# Substitutions in a minibinder against an AsnC/Lrp ligand-binding domain protein

The binder covered a strand of the target, the loop following it and one face of a neighbouring helix. The target was a transcription regulator AsnC/Lrp ligand binding domain-containing protein from Cellvibrionales, and the binder was an 84-residue minibinder. None of the binders was made or assayed; all structures and binding effects were computed.

Target sequence: MDKSDFKFDRVSKRIIQELQKNARISNRDLAEKVNLSPSACLKRTKKLEEQGYIRHYTVELDLNRVCTSVMAMAQLAIGDNRGRAAEVNIEAAIRKLPQAVECFKTSGEYQYLVHFICRDLEEYNEISNRLLEQDLGISRISSNFVLSTPKPFQSYPLGELEWLNDMDERGS

Starting binder sequence: GSYYVVTVDITRFRDGGKLKRRLILHAAYSLDDGSDSGEAKFSLTVDEDDTPTFDAAERRAERALRRVLREYRADEARKRARAA

Folding the sequences together gives this model.
């Protein structure tokens, strides 16, 4: 193995799993759970952050109890005569919109699924119309409005997935 | 159980050399106790530059959507009150 390659050992995997359960865990408590000194635990956690495996920390809100908002799932279709340049322009435009909180490139009849959160329907209509009116290559926007969020995103199912570069797996 | 539909589709296309916009709305609800229901379903195609007509259609769609969302929230509140 190249010494620049990162591998997930048992401790690194446990740090990630514990942070998914409780990102507010103190470093002291985390160190106890993973059987490291506090200084070693902090170094290991910082390494995961610096290498980009942990991208950032955030808070999930029950948004309807905090703010007035409208949520929409928008499917975007690219027109036939626009080609691959349209994808670059569409993705750039979406990245500039704070109301577009997630964007997935999908297969099928539509090329993008975008999760919008807007203050009201007027704002959503303004944004969607602007996307269609710009020369981005979007030919159709199909919007489904979110009624409720029975299961918000909580955590990745790490126990059901295989780790890349897993040090605990014996060789290849 | 209670039934809710809200779909808005907007398409831009050429017809006879002119750019057009089409809006299709389907908004509906039906409460499971049979006490209320409603449906708004319409399709409108306009020239791309006919902004007043398109804006009016969007306002109709907004009202229909707002009504269905309001009915959903009221139905959820009633269900919570009964479960207590």
């Amino acid at each position: 193995m190249d010494k620049s390659d990162f591998k997930f050992d048992r401790v690194s995997k446990r740090i990630i799993q514990e942070l998914q359960k409780n990102a507010r865990i103190s470093n002291r408590d985390l160190a106890e759970k993973v059987n490291l000194s506090p200084s070693a635990c902090l170094k290991r956690t910082k390494k995961l952050e610096e290498q980009g495996y942990i991208r950032h920390y955030t808070v999930e809100l029950d948004l309807n109890r905090v703010c007035t908002s409208v949520m929409a799932m928008a499917q975007l279709a690219i027109g036939d005569n626009r080609g691959r340049a349209a994808e670059v322009n569409i993705e750039a435009a979406i990245r500039k919109l704070p109301q577009a909180v997630e964007c997935f490139k999908t297969s099928g009849e539509y090329q993008y699924l975008v999760h919008f959160i807007c203050r009201d329907l007027e704002e959503y209509n303004e944004i969607s119309n602007r996307l269609l009116e710009q020369d981005l290559g979007i030919s159709r926007i199909s919007s489904n409005f979110v009624l409720s969020t029975p299961k918000p995103f909580q955590s990745y199912p790490l126990g059901e997935l295989e780790w890349l570069n897993d040090m605990d797996e014996r060789g290849s | 159980g209670s039934y809710y539909v809200v779909t808005v589709d907007i398409t831009r296309f050429r017809d006879g050399g002119k750019l057009k916009r089409r809006l299709i709305l389907h908004a509906a609800y039906s409460l499971d106790d049979g006490s209320d229901s409603g449906e708004a379903k319409f399709s409108l195609t306009v020239d791309e530059d006919d902004t007043p007509t398109f804006d009016a259609a969007e306002r109709r769609a907004e009202r229909a959507l707002r009504r269905v969302l309001r009915e959903y929230r009221a139905d959820e509140a009633r269900k919570r009150a009964r479960a207590a």

The binder's first strand paired with the target strand through backbone hydrogen bonds, from Val8, Ile10 and Arg12 to target Ser143, Ile141 and Ser139, respectively. The binder's helix placed Glu58 at target Asn129, Leu65 against Leu121 and Phe145, and Tyr72 against Leu147 and Ser148. Each variant was made from, and compared with, the best design at that point, called the parent sequence. All substitutions were in the binder.

Variant 1. Under Tyr4 to Arg and Val6 to Ile, predicted affinity for the target went down. In the parent, Tyr4 lay against target Leu147, while Val6 touched Phe145 and hydrogen-bonded through its backbone to Asn144. The variant could not be placed reliably, so its contacts were unknown. A charge beside the leucine or extra bulk beside the phenylalanine may have been responsible.

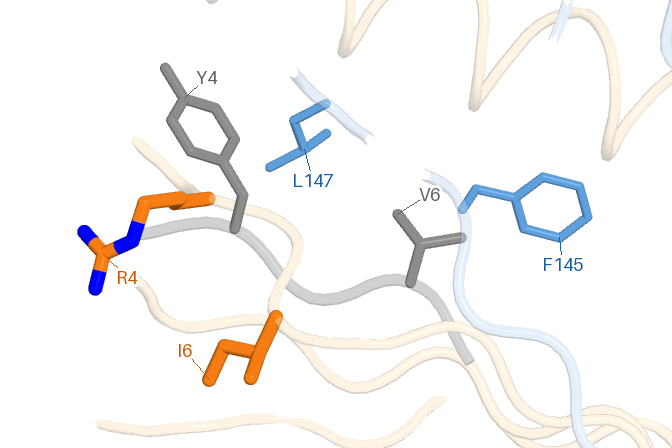
Tyr4 to Arg and Val6 to Ile are overlaid on the parent's pose near target Phe145 and Leu147, with old side chains gray, new ones orange and target residues blue. Throughout, dashed lines are the polar contacts of just the one model drawn; a bond that most other predictions lack is treated as absent in the text.

Variant 2. With Ile10 to Asp, modelled binding improved. Asp10 kept both the contact with target Leu132 and the backbone bond to Ile141. Elsewhere, binder Val6 gained a backbone bond to Phe145, Arg21 a hydrogen bond to Asn129 and Glu58 a contact with Asn125, while Thr7 lost its bond to Asn144 and Asp9 its packing against Ser142. A charged side chain may have suited the polar helix face nearby better than isoleucine. This variant became the parent sequence.

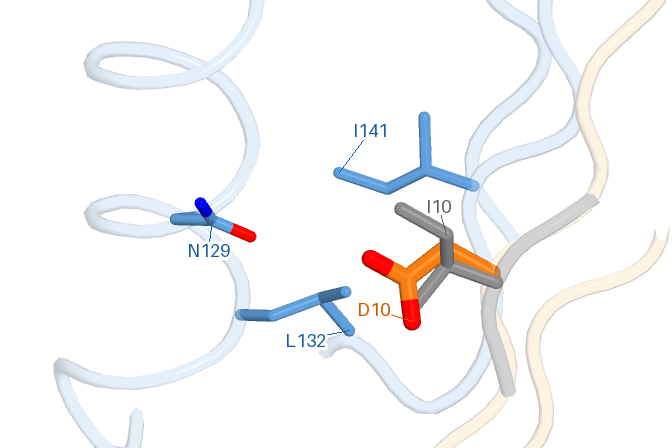
Ile10 to Asp is shown with target Asn129, Leu132 and Ile141.

Variant 3. The binder bearing Asp9 to Glu and Phe54 to Tyr was predicted to engage the target far less tightly than the parent sequence did. Asp9 had formed a salt bridge with target Arg140, and Phe54 had only grazed Asn129. No dependable model of the complex emerged, and the old contacts did not explain why two conservative substitutions cost so much.

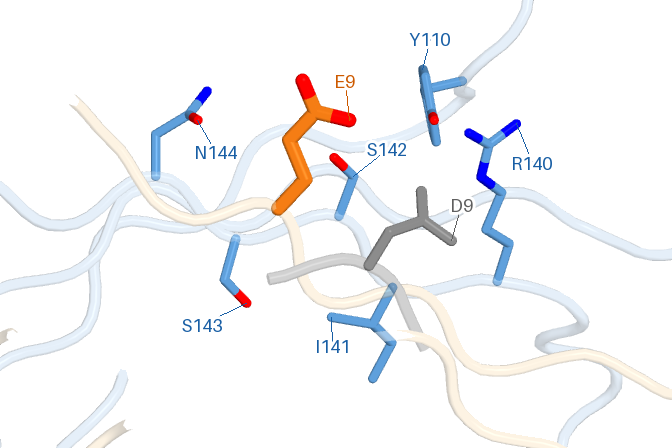
Asp9 to Glu is overlaid on the parent's pose near target Tyr110, Arg140 and Ser142.

Variant 4. Under Arg12 to Ala, Glu58 to Gln and Leu65 to Phe, computed affinity fell sharply. Arg12 had hydrogen-bonded to the backbone of target Leu132, Glu58 had bonded to Asn129, and Leu65 had rested on Leu121 and Phe145. The variant's position on the target was uncertain. Removing the arginine side chain, neutralizing the glutamate or crowding the hydrophobic patch could each have contributed.

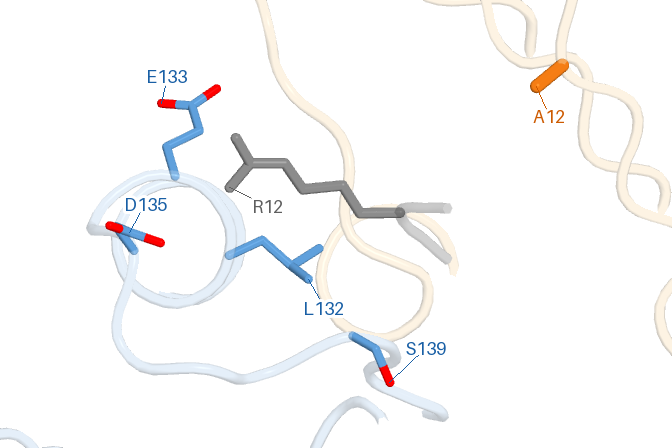
Arg12 to Ala is overlaid on the parent's pose near target Leu132, Glu133, Asp135 and Ser139.

Variant 5. With Val6 to Ala and Glu58 to Lys, predicted binding strengthened. Ala6 retained the backbone bond and packing with target Phe145 but no longer reached Leu147. Lys58 stayed against Asn125 and lost the hydrogen bond to Asn129. These losses did not account for the gain, although a small side chain evidently sufficed at position 6. Both substitutions were carried forward.

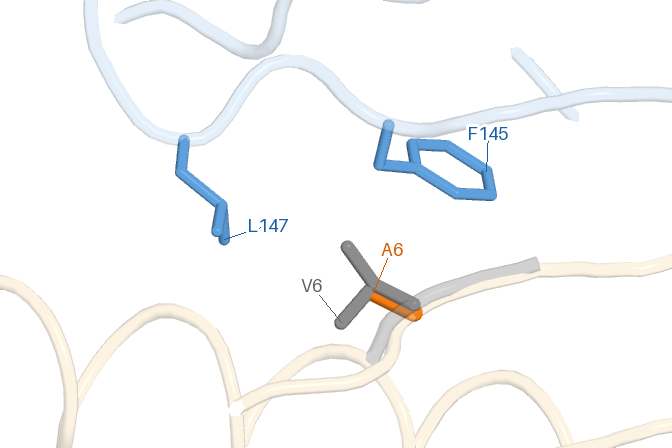
Val6 to Ala is shown with target Phe145 and Leu147.

Variant 6. The binder bearing Asp9 to Ile, Thr11 to Asn and Tyr72 to Ser was expected to bind about as tightly as the parent sequence. Ile9 lost the salt bridge to target Arg140 but lay against that residue and Ser142, and Asn11 touched Arg140 as threonine had. Ser72 kept the contact with Leu147 and lost those with Ser148. Binder Thr7 regained its bond to Asn144, perhaps offsetting the losses. The parent was retained.

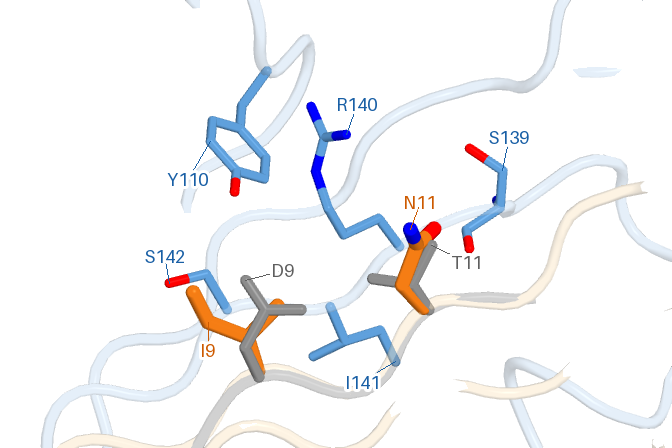
Asp9 to Ile and Thr11 to Asn are shown with target Ser139, Arg140 and Ser142.

Variant 7. Under Glu62 to Asn, predicted affinity held steady. Glu62 had contacted target Leu121 and Glu122 and bonded to the latter's backbone, at the price of bringing two negative charges together. Asn62 instead hydrogen-bonded to Asn125. Reduced repulsion and the new bond plausibly balanced the lost contacts, and the substitution was not kept.

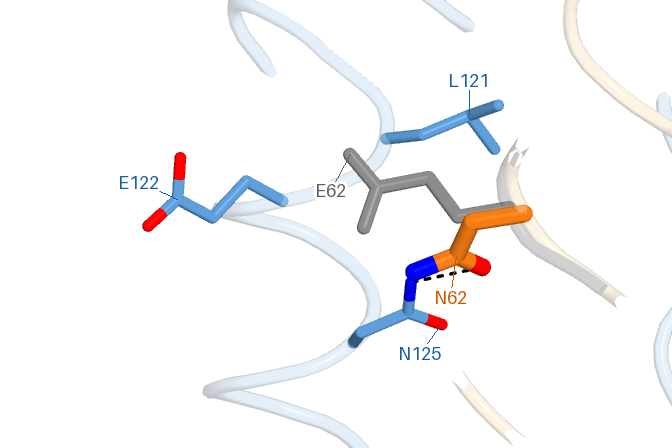
Glu62 to Asn is shown with target Leu121, Glu122 and Asn125.

Variant 8. With Lys58 to Gln and Leu65 to Asp, modelled binding weakened greatly. Lys58 had leaned on target Asn125 and Leu65 on Phe145, and the variant gave no trustworthy binding geometry. A carboxylate is costly to bury against an aromatic ring, which made Asp65 the likelier cause, though it was not examined alone.

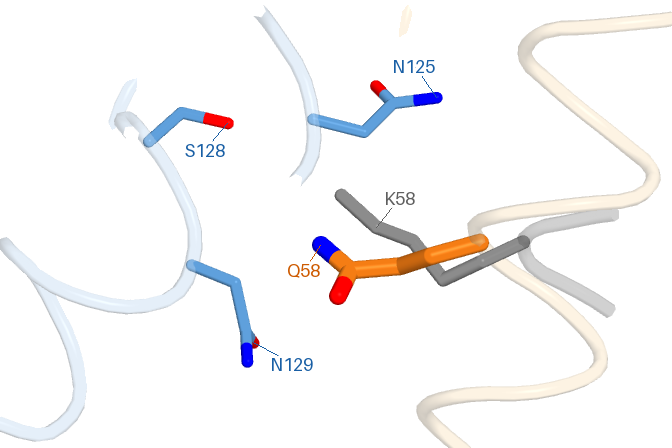
Lys58 to Gln is overlaid on the parent's pose near target Asn125, Ser128 and Asn129.

Variant 9. The binder bearing Thr7 to Val, Thr11 to Lys and Tyr72 to Ser was predicted to hold the target much less tightly than the parent sequence did. Thr7 had brushed target Ser143 and Asn144, Thr11 had touched Arg140, and Tyr72 had bonded to Ser148. The new contacts could not be assigned. Because Ser72 was tolerated in variant 6, repulsion between Lys11 and Arg140 or loss of the Thr7 hydroxyl seemed the more probable cause.

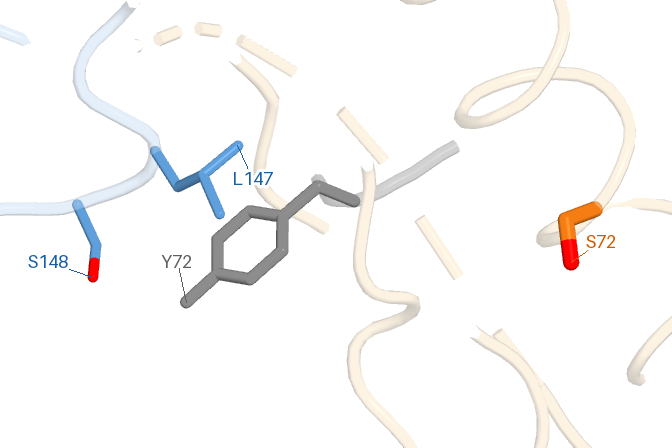
Tyr72 to Ser is overlaid on the parent's pose near target Leu147 and Ser148.

Variant 10. Under Val8 to Leu, Asp10 to Lys and Lys58 to Glu, computed affinity went up. Lys10 traded contact with target Leu132 for hydrogen bonds to Asn125, Ser128 and Asn129, while keeping its backbone bond to Ile141. Glu58 restored its bond to Asn129, and Leu8 remained paired with Ser143 but left Phe145. Binder Leu65 gained contact with Leu121, whereas Thr11 lost its packing against Arg140 and Arg21 its bond to Asn129. Lysine's reach and hydrogen-bond-donating tip appeared well matched to the polar helix face. All three substitutions entered the parent sequence.

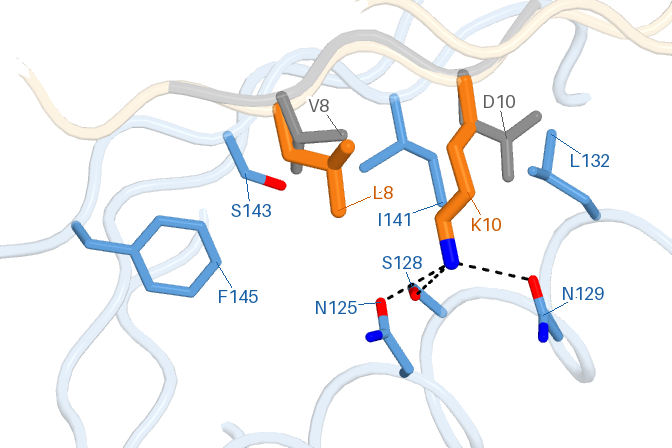
Asp10 to Lys and Val8 to Leu are shown with target Asn125, Ser128, Asn129, Ser143 and Phe145.

Variant 11. With Lys10 to Ile, predicted binding weakened markedly. Ile10 kept the backbone bond to target Ile141 and settled against Leu132, but could not hydrogen-bond to Asn125, Ser128 or Asn129. Binder Glu62 also lost a bond to Asn125, while Thr11 returned to Arg140. This single substitution isolated the value of Lys10 and suggested that hydrophobic contact could not replace its polar network.

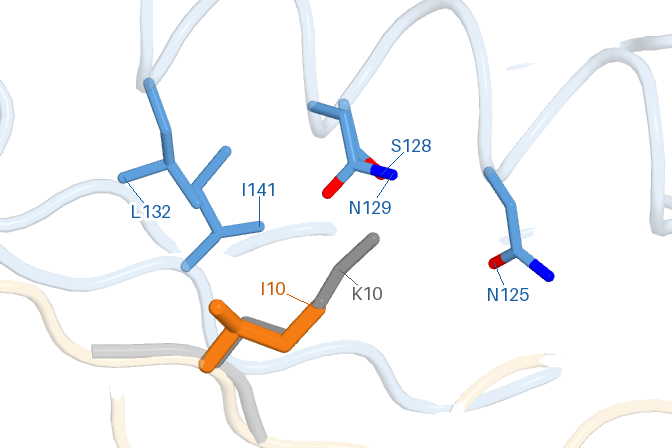
Lys10 to Ile is shown with target Asn125, Ser128, Asn129, Leu132 and Ile141.

Variant 12. The binder bearing Asp9 to Met and Tyr72 to Ile was computed to bind far less tightly than the parent sequence. Met9 lay along target Arg140 and Ser142 without a salt bridge, and Ile72 touched Leu147 but not Ser148. Binder Glu62 lost its bond to Asn125, although Thr7, Lys10 and Thr11 gained contacts. The lost polar interactions may have mattered, but similar losses were tolerated in variant 6, so they were an incomplete explanation.

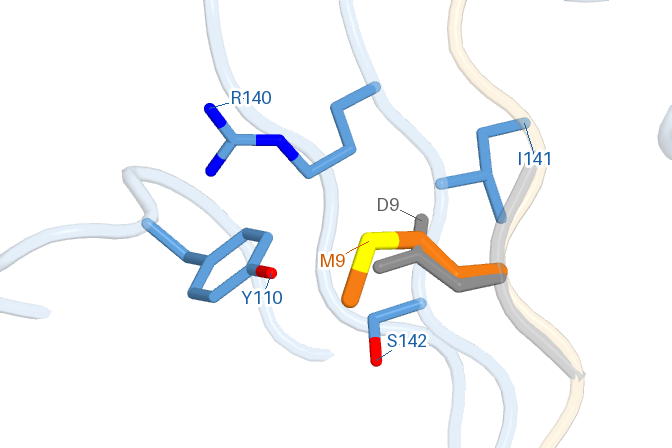
Asp9 to Met is shown with target Tyr110, Arg140, Ile141 and Ser142.

Variant 13. Under Thr11 to Tyr, modelled affinity was essentially unchanged. Thr11 had only skimmed target Ser139 and Arg140, whereas Tyr11 lay against Arg140 and hydrogen-bonded to it. Binder Lys10 also gained contact with Leu132. The added contacts brought no evident benefit, possibly because water already satisfied the arginine, and threonine was retained.

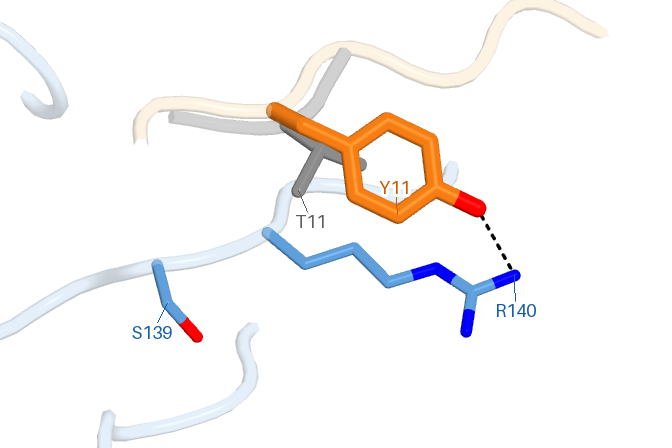
Thr11 to Tyr is shown with target Ser139 and Arg140.

Variant 14. With Glu62 to Thr and Leu65 to Ile, predicted binding improved. Thr62 preserved the contact with target Leu121 and the bond to Asn125 without placing a negative charge beside Glu122. Ile65 covered Leu121 and Phe145 as leucine had. Binder Thr7 gained a bond to Asn144, Lys10 a contact with Leu132 and Arg66 a contact with Leu121. Given variant 7, removing the charge while keeping the packing may have helped, although Ile65 could also have contributed. Both substitutions were carried forward.

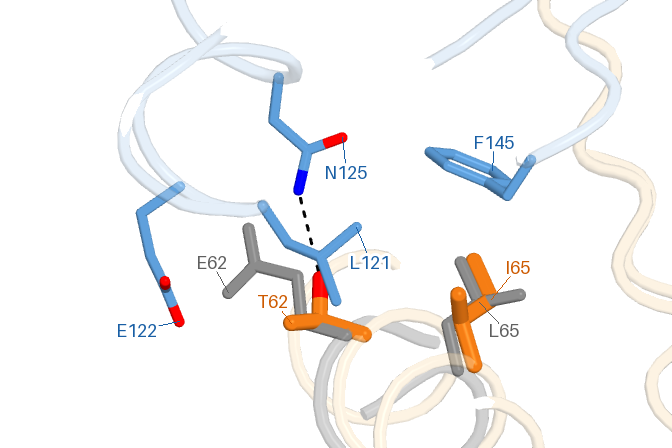
Glu62 to Thr and Leu65 to Ile are shown with target Leu121, Glu122, Asn125 and Phe145.

Variant 15. The binder bearing Lys10 to Tyr and Glu58 to His was predicted to engage the target far more weakly than the parent sequence did. Tyr10 lay across target Ser128, Asn129 and Leu132 but made none of lysine's side-chain hydrogen bonds. His58 touched Asn125 without bonding to Asn129, and binder Arg66 lost its packing against Leu121. As in variant 11, packing seemed a poor replacement for hydrogen bonds to this helix.

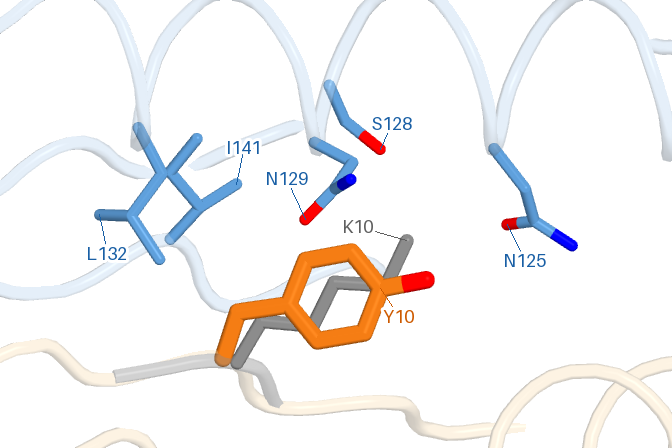
Lys10 to Tyr is shown with target Asn125, Ser128, Asn129, Leu132 and Ile141.

Variant 16. Under Thr62 to Ser and Tyr72 to His, computed affinity stayed about level. Ser62 reproduced threonine's contacts with target Leu121 and Asn125, suggesting that either small hydroxyl side chain would serve. His72 remained on Leu147 but lost the packing and hydrogen bond with Ser148. Neither substitution was kept.

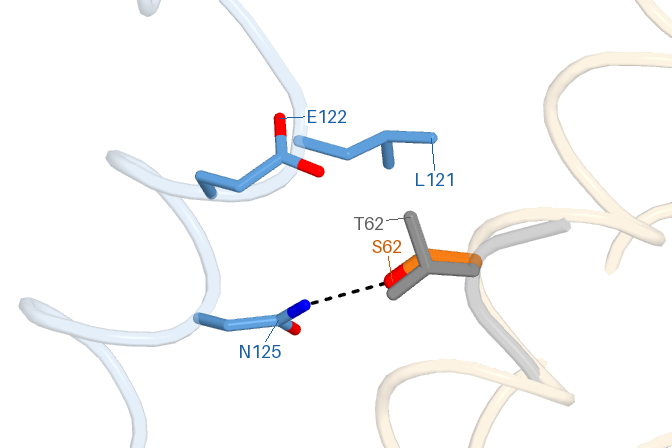
Thr62 to Ser is shown with target Leu121, Glu122 and Asn125.

Variant 17. With Asp9 to Glu and Arg66 to Thr, predicted binding held steady. Glu9 touched target Arg140 and Ser142 but lost the salt bridge and hydrogen bond to them. Thr66 lost the salt bridge to Glu122 and scarcely reached Leu121. Neither salt bridge appeared essential here, and the tolerance of Glu9 hinted that Tyr54 had caused the loss in variant 3, albeit in a different parent. The parent sequence was unchanged.

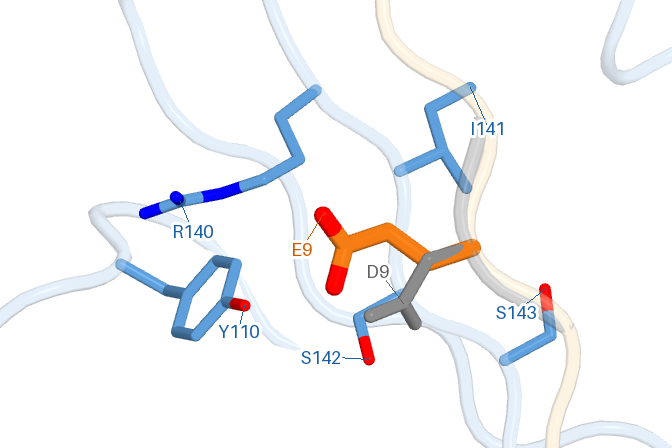
Asp9 to Glu is shown with target Tyr110, Arg140 and Ser142.

The best design overall was variant 14, which had a confidently modelled interface and was predicted to bind far better than the starting binder. It differed from the start by Val6 to Ala, Val8 to Leu, Ile10 to Lys, Glu62 to Thr and Leu65 to Ile.

Final binder sequence: GSYYVATLDKTRFRDGGKLKRRLILHAAYSLDDGSDSGEAKFSLTVDEDDTPTFDAAERRATRAIRRVLREYRADEARKRARAA

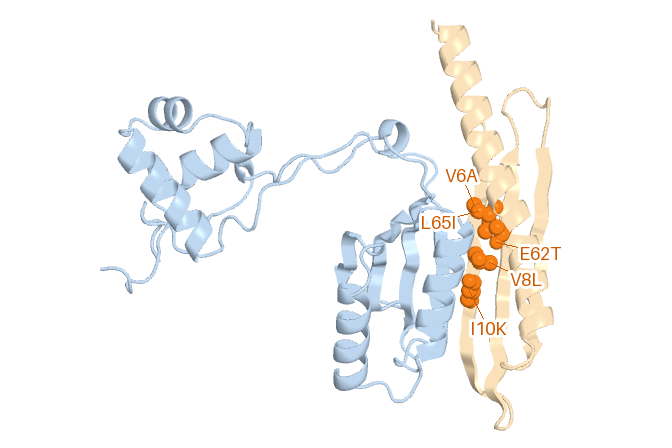
The final complex is shown with the target pale blue, the binder pale orange and the side chains that differ from the start as orange spheres.

The predictions favored a binder that paired with the target strand through the backbone of positions 6, 8, 10 and 12, with alanine sufficient at 6. The clearest side-chain preference was for Lys10, which bonded to target Asn125, Ser128 and Asn129, accompanied on that helix by binder Arg12, Arg21 and Glu58. They also favored an aliphatic residue at 65 against target Leu121 and Phe145, and a small, neutral hydroxyl residue at 62 near Glu122. Binder Tyr4 and Tyr72 covered target Leu147, while positions 9, 11, 66 and 72 tolerated change in some combinations. The predictions disfavored isoleucine at 10 and, on evidence from combined substitutions only, tyrosine at 10 or 54, aspartate or phenylalanine at 65, alanine at 12, and a positive charge at 4 or 11.